# A nanobody against a hotdog fold thioesterase

The target is a hotdog fold thioesterase from an Actinomycetes bacterium: MSDEIKKTPRQEDGSFQLDPGHALAAFEWDVIDVEGADWAMEMEVTPKVINSSGALQGGLLATLIDMVAGTALLRGENAYKQTATSEMHVSYLEGARVGPVRALATIVRRGGRSAVVRVDVYDHGADDLHVATSMLTFAARR

The starting binder is a nanobody: QVQLVESGGGLVQAEGSLRLSCLVSGDVSNILSMGWYRQAPGKQREFVARIFGTGGTQYADSVRGRFTISKDNSKKTLYLQMGSLQPEDTAVYYCRLGSFDVYWGQGTQVTVSS

The site on the target combines acidic side chains (Glu28, Asp30, Glu42, Glu44), nonpolar ones (Trp29, Val31, Met41, Met67) and a loop carrying Arg10, Phe16 and Gln17. Numbering is sequential along each chain, not by antibody convention.

All structures and binding effects here are predictions, not experimental findings. Each variant is made from, and compared with, the best design so far, called the template.

## CDR1, CDR2 and the acidic patch

The first variant is I31L/R50G. In CDR1, Ile31 rests against target Phe16, while Arg50 in CDR2 forms salt bridges with target Asp30, Glu42 and Glu44. Predicted affinity decreases sharply, and no reliable binding pose emerges. Removing a positive charge from this acidic patch is the likelier cause, although the swaps are not tested separately.

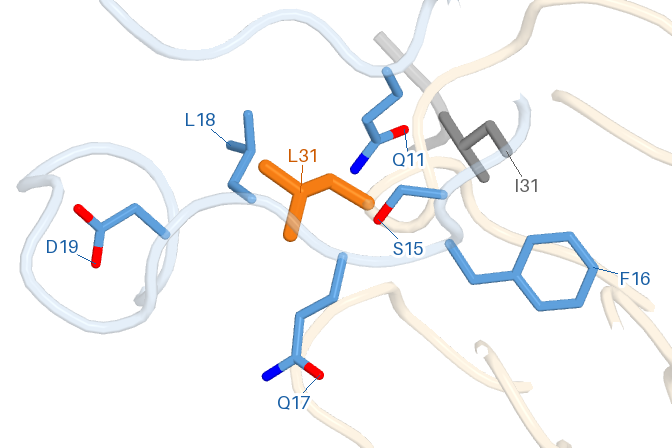
I31L overlaid on the template's pose near target Phe16 and Gln17, with the old side chain gray, the new one orange and target residues blue. In every panel, a dashed line is a polar contact in that particular model; the text counts only contacts that most of the models share.

In V28T/F52N, binder Val28 only grazes target Gly14, whereas Phe52 lies against target Glu28, Trp29 and Glu44. The pair is predicted to be severely damaging, leaving the nanobody's placement uncertain. A small, polar asparagine probably cannot replace the ring's broad packing surface.

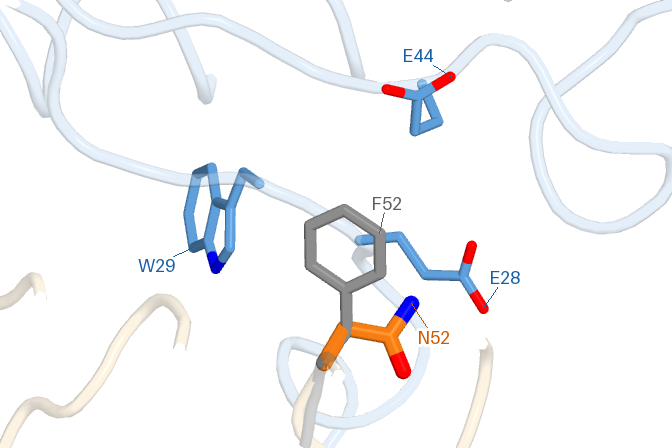
F52N overlaid on the template's pose, with target Glu28, Trp29 and Glu44.

R50N/T54D replaces the salt-bridging Arg50 along with Thr54, which touches target Ala26 and hydrogen-bonds to target Glu28. Predicted affinity falls steeply, with no dependable pose. Losing a positive charge and adding a negative one plausibly suits this acidic surface poorly.

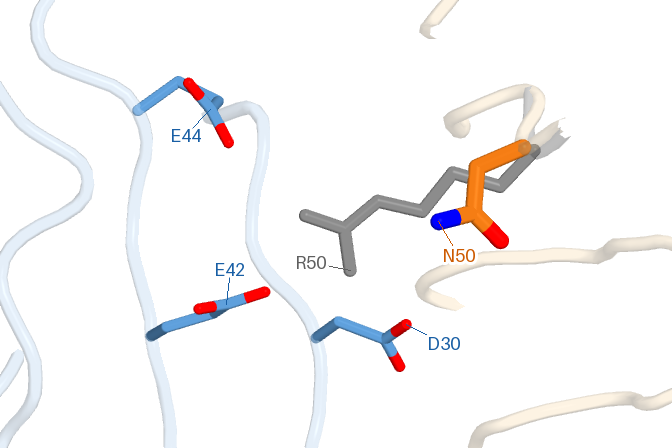
R50N overlaid on the template's pose, with target Asp30, Glu42 and Glu44.

N30G/S33P alters binder Asn30, which has no steady partner, and Ser33, which hydrogen-bonds to target Asp30. The predicted loss is large, and the complex cannot be modelled with confidence. Glycine loosens a backbone and proline constrains it, so either could distort CDR1.

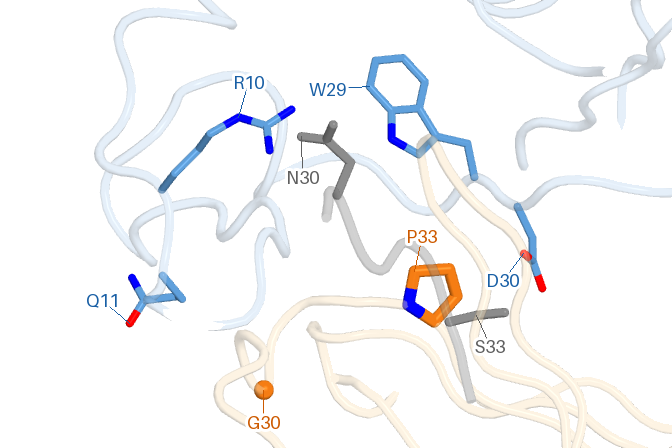
N30G/S33P, with target Arg10, Gln11, Trp29 and Asp30.

In L32F/G53S, binder Leu32 sits against target Trp29 and Asp30, while Gly53 makes no lasting contact. Predicted affinity increases, and this variant becomes the template. Phe32 keeps leucine's partners and also reaches target Val31 and Met41, while Ser53 hydrogen-bonds to the backbone of target Ala25. Target Gln17 gains hydrogen bonds from binder Lys71 and the Ile31 backbone. Fuller packing, the added bonds or both may explain the gain.

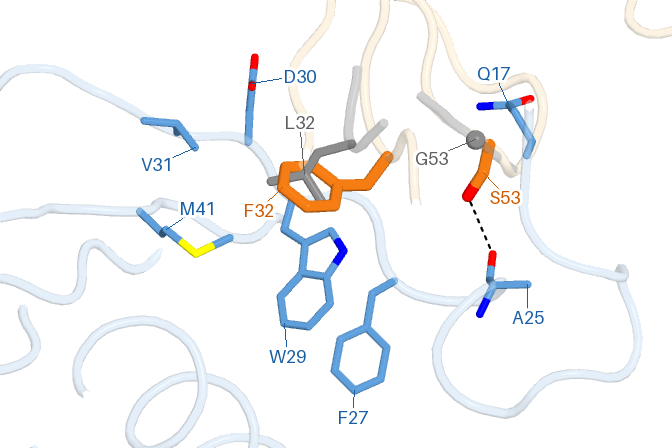
L32F/G53S, with target Ala25, Trp29, Asp30, Val31 and Met41.

## CDR1 between the target loop and the nonpolar patch

S29F/F32L replaces Ser29, which brushes target Arg10 and Ser15, and returns Phe32, packed beside target Trp29, to leucine. This is predicted to be highly damaging, and no trustworthy pose results. Leucine was compatible with the starting pose, so suspicion falls on the bulky Phe29 in polar surroundings.

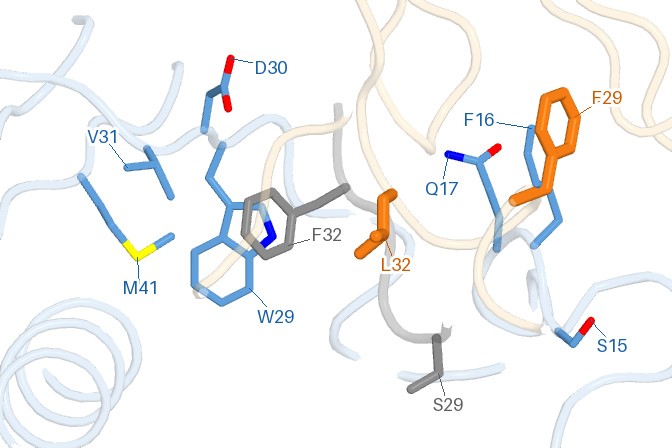
S29F/F32L overlaid on the template's pose, with target Ser15, Phe16, Trp29 and Met41.

V28K/T54I changes Val28, now in slight contact with target Ser15, and Thr54, the partner of target Ala26 and Glu28. A large decrease in predicted affinity follows, without a clear pose. Isoleucine lacks the hydroxyl that bonds to Glu28, but the new lysine might also disturb CDR1.

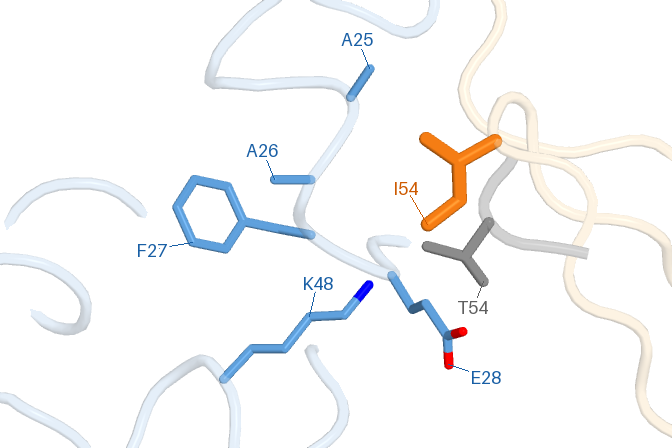
T54I, with target Ala25, Ala26 and Glu28.

In D27N/S29L, binder Asp27 forms a salt bridge with target Arg10, which Ser29 also skims. Predicted affinity drops greatly, and the binding geometry is unresolved. Neutralizing the aspartate and putting a hydrophobic side chain at position 29 are both plausible causes.

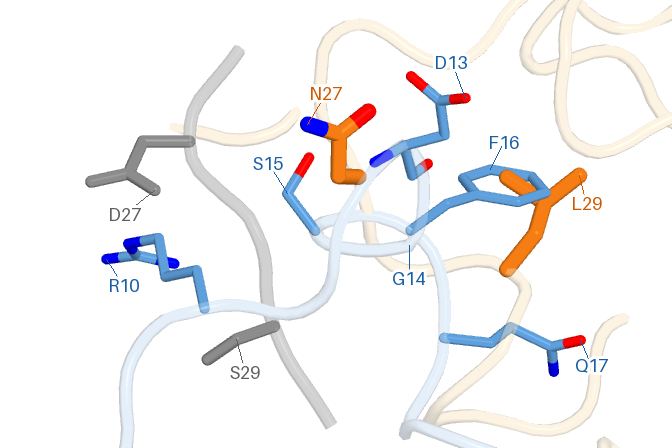
D27N/S29L overlaid on the template's pose, with target Arg10, Asp13 and Ser15.

S29K/F32L again changes Ser29 beside the target loop and Phe32 on the nonpolar patch. The pair is predicted to be tolerated, with essentially no change, and the template stays. Lys29 grazes target Ser15, and Leu32 touches only target Trp29 and Asp30. This variant differs from S29F/F32L only at position 29, so lysine is far better accepted there than phenylalanine, perhaps because it is flexible and readily solvated.

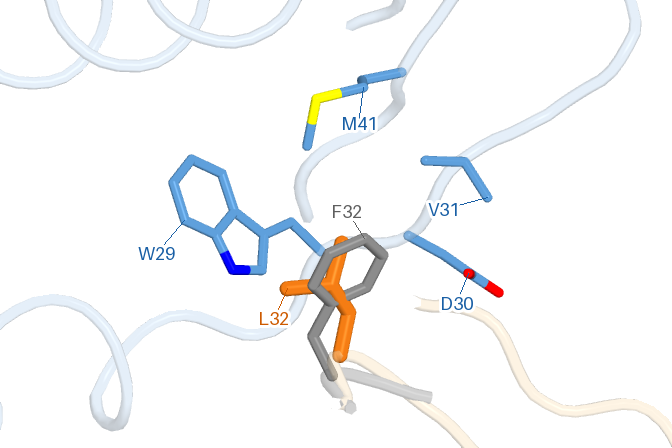
F32L, with target Trp29, Asp30, Val31 and Met41.

V28L/F32V enlarges Val28, near target Ser15, and shrinks Phe32, which reaches target Val31 and Met41. Predicted affinity decreases sharply. The pose shifts: Leu28 meets target Phe16, binder Ile31 loses that contact, and Val32 lies against target Leu18 and Trp29. Valine may be too short to hold the original arrangement, or Leu28 may compete for Phe16.

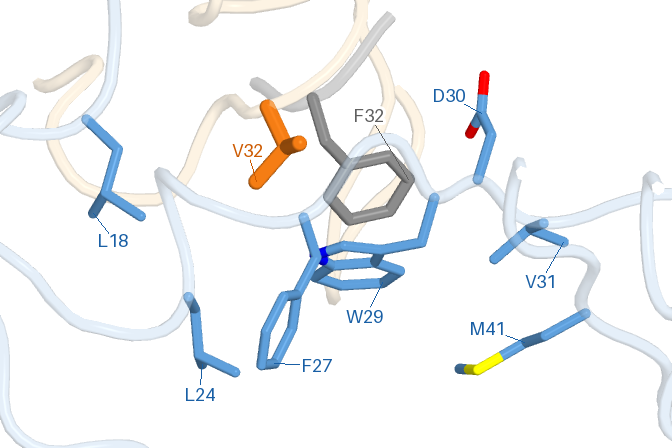
F32V, with target Leu18, Trp29, Val31 and Met41.

S29R/Q58N replaces Ser29, lightly touching target Arg10 and Ser15, and CDR2's Gln58, hydrogen-bonded to target Glu44. The combination is predicted to be advantageous and is carried forward. Arg29 forms a salt bridge with target Asp13, while the shorter Asn58 scarcely reaches Glu44. The new charge pair is the likelier source of the gain, though neither swap is isolated.

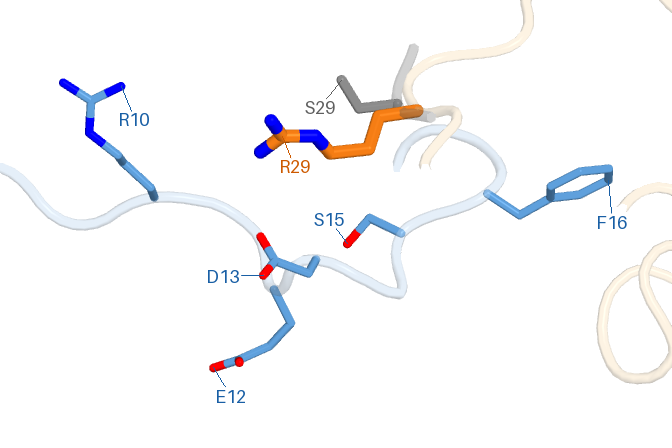
S29R, with target Arg10, Asp13 and Ser15.

## The CDRs around target Asp30 and Val31

In S33A/G98S, Ser33 hydrogen-bonds to target Asp30, which Gly98 of CDR3 hardly touches. Predicted affinity increases, and both swaps join the template. Ala33 still rests on Asp30, while Ser98 takes over the hydrogen bonding and contacts target Val31. Binder Phe32 also reaches target Met67, although some contacts with target Phe16 and Gln17 disappear. Moving the hydroxyl to CDR3 may let the loops fit more closely.

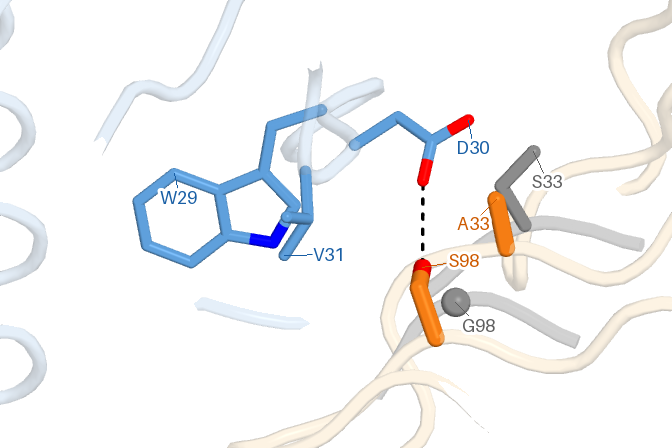
S33A/G98S, with target Trp29, Asp30 and Val31.

T54R/V102T changes Thr54, bonded to target Glu28, and Val102, which leans on target Val31. The result is a decrease in predicted affinity. Arg54 does not pair with Glu28, instead lying along target Ala25 and Ala26 and bonding to the backbone of target Pro20. Thr102 keeps only slight contact with Val31. Either the lost Glu28 bond or the reduced nonpolar packing could be responsible.

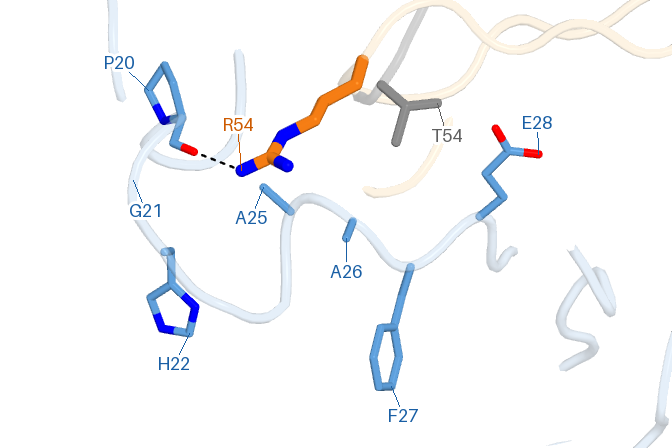
T54R, with target Pro20, Ala25, Ala26 and Glu28.

I31T/R96S replaces Ile31, against target Phe16, and Arg96, which forms a salt bridge with target Asp30 and bonds to the backbone of target Val31. The swaps are predicted to be damaging. Thr31 hydrogen-bonds to the Phe16 backbone, but Ser96 has no steady partner. The new bond probably cannot repay the lost packing and charge pairing.

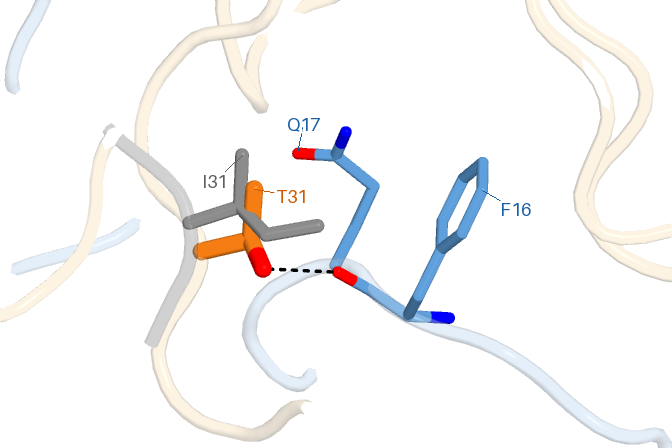
I31T, with target Phe16 and Gln17.

R50Y/S98D alters Arg50, in the acidic patch, and Ser98, which contacts target Asp30 and Val31. Predicted affinity falls far below the template's, and no convincing pose remains. Tyrosine cannot form arginine's salt bridges, and Asp98 would likely repel target Asp30.

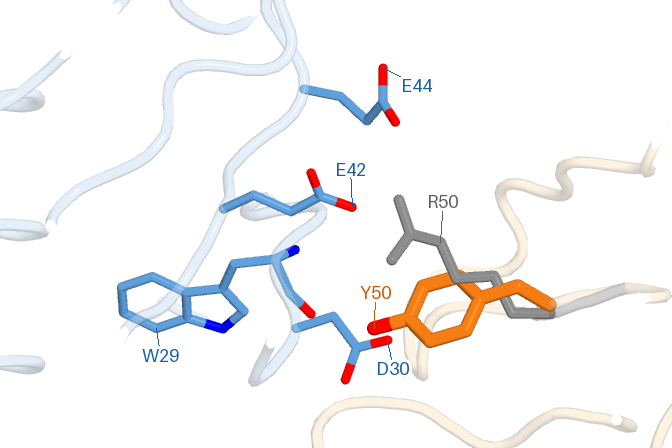
R50Y overlaid on the template's pose, with target Asp30, Glu42 and Glu44.

In A33S/N58S, Ala33 sits against target Asp30, and Asn58 is at the edge of target Glu44. Predicted affinity decreases. Ser33 regains its hydrogen bond to Asp30, Ser58 makes no lasting contact, and binder Ser98 trades packing against target Val31 for a bond to its backbone. These contacts do not clearly explain the loss, but they show that added hydrogen bonds need not improve a design.

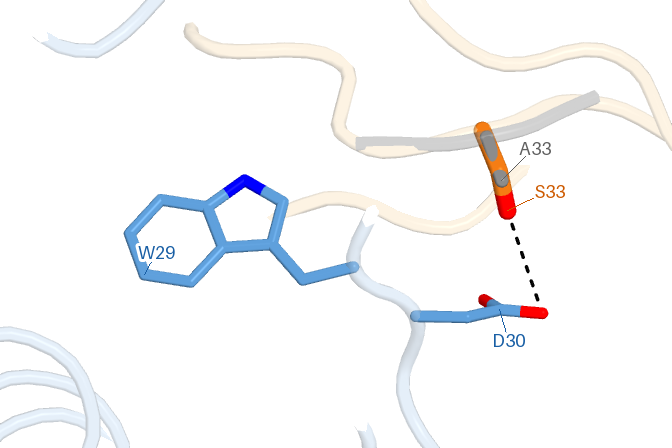
A33S, with target Trp29 and Asp30.

I31V/R50A shortens both Ile31, on target Phe16, and Arg50, paired with target Asp30, Glu42 and Glu44. The predicted damage is severe. The binder's new Val31 still packs against Phe16, adding a backbone hydrogen bond to it and contact with target Gln17, whereas Ala50 has no steady contact. This points to the missing salt bridges, consistent with every other variant lacking Arg50.

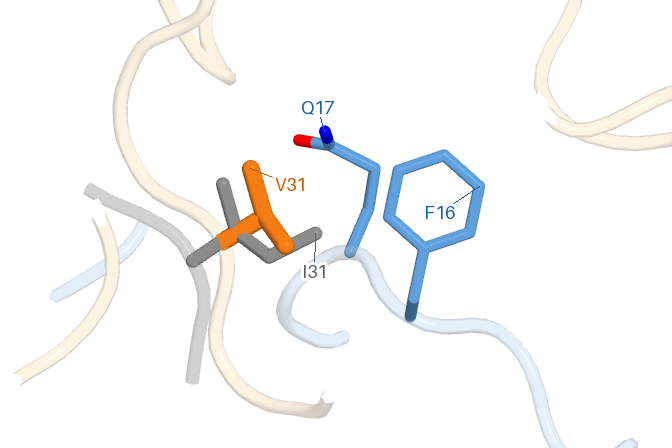
I31V, with target Phe16 and Gln17.

F32E/R96K changes Phe32, set among target Trp29, Val31, Met41 and Met67, and Arg96, the partner of target Asp30 and the Val31 backbone. Predicted affinity declines. Lys96 preserves arginine's interactions, but Glu32 touches only target Leu18 and Trp29. The likely cost is exchanging a ring on nonpolar surface for a carboxylate that prefers water.

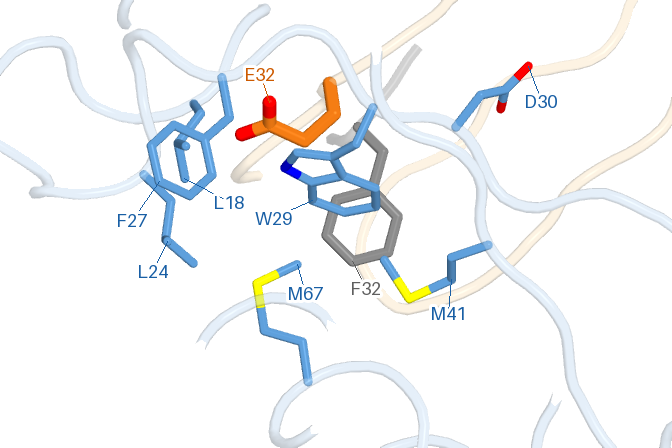
F32E, with target Leu18, Trp29, Met41 and Met67.

## The whole interface

The best design carries S29R/L32F/S33A/G53S/Q58N/G98S and is predicted to bind far better than the starting nanobody, with a confidently modelled interface.

Its sequence is: QVQLVESGGGLVQAEGSLRLSCLVSGDVRNIFAMGWYRQAPGKQREFVARIFSTGGTNYADSVRGRFTISKDNSKKTLYLQMGSLQPEDTAVYYCRLSSFDVYWGQGTQVTVSS

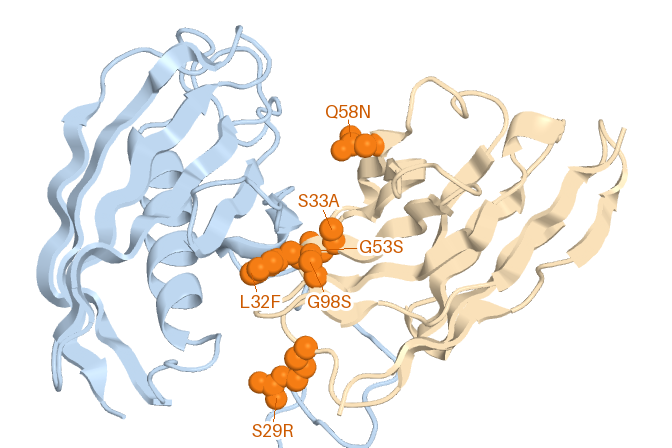
The final complex, with the target pale blue, the binder pale orange and side chains that differ from the start as orange spheres.

The predictions favor positive charge facing the target's acidic patch. Binder Arg50 engages target Asp30, Glu42 and Glu44, and every variant without it fares far worse. Binder Arg96 also pairs with Asp30, a contact that lysine can reproduce. Nearby, the favored binder combination is Ala33 with Ser98, while the hydroxyl-bearing Ser53 and Thr54 bond to the target's Ala25 backbone and Glu28, respectively.

Nonpolar packing complements these charges. Binder position 32 suits a large hydrophobic residue, with phenylalanine reaching furthest and leucine tolerated alongside Lys29. Phe52 covers target Trp29, Ile31 meets target Phe16, and Val102 meets target Val31. Beside the target loop, the predictions favor keeping binder Asp27 opposite target Arg10 and placing a long, positively charged side chain at binder position 29.

Because the swaps come in pairs, most individual preferences remain inferences. With that limit, the predictions argue against removing Arg50, adding acids at binder positions 32, 54 or 98, placing bulky hydrophobic residues at 29, shrinking 32 to valine, or introducing glycine and proline together into CDR1.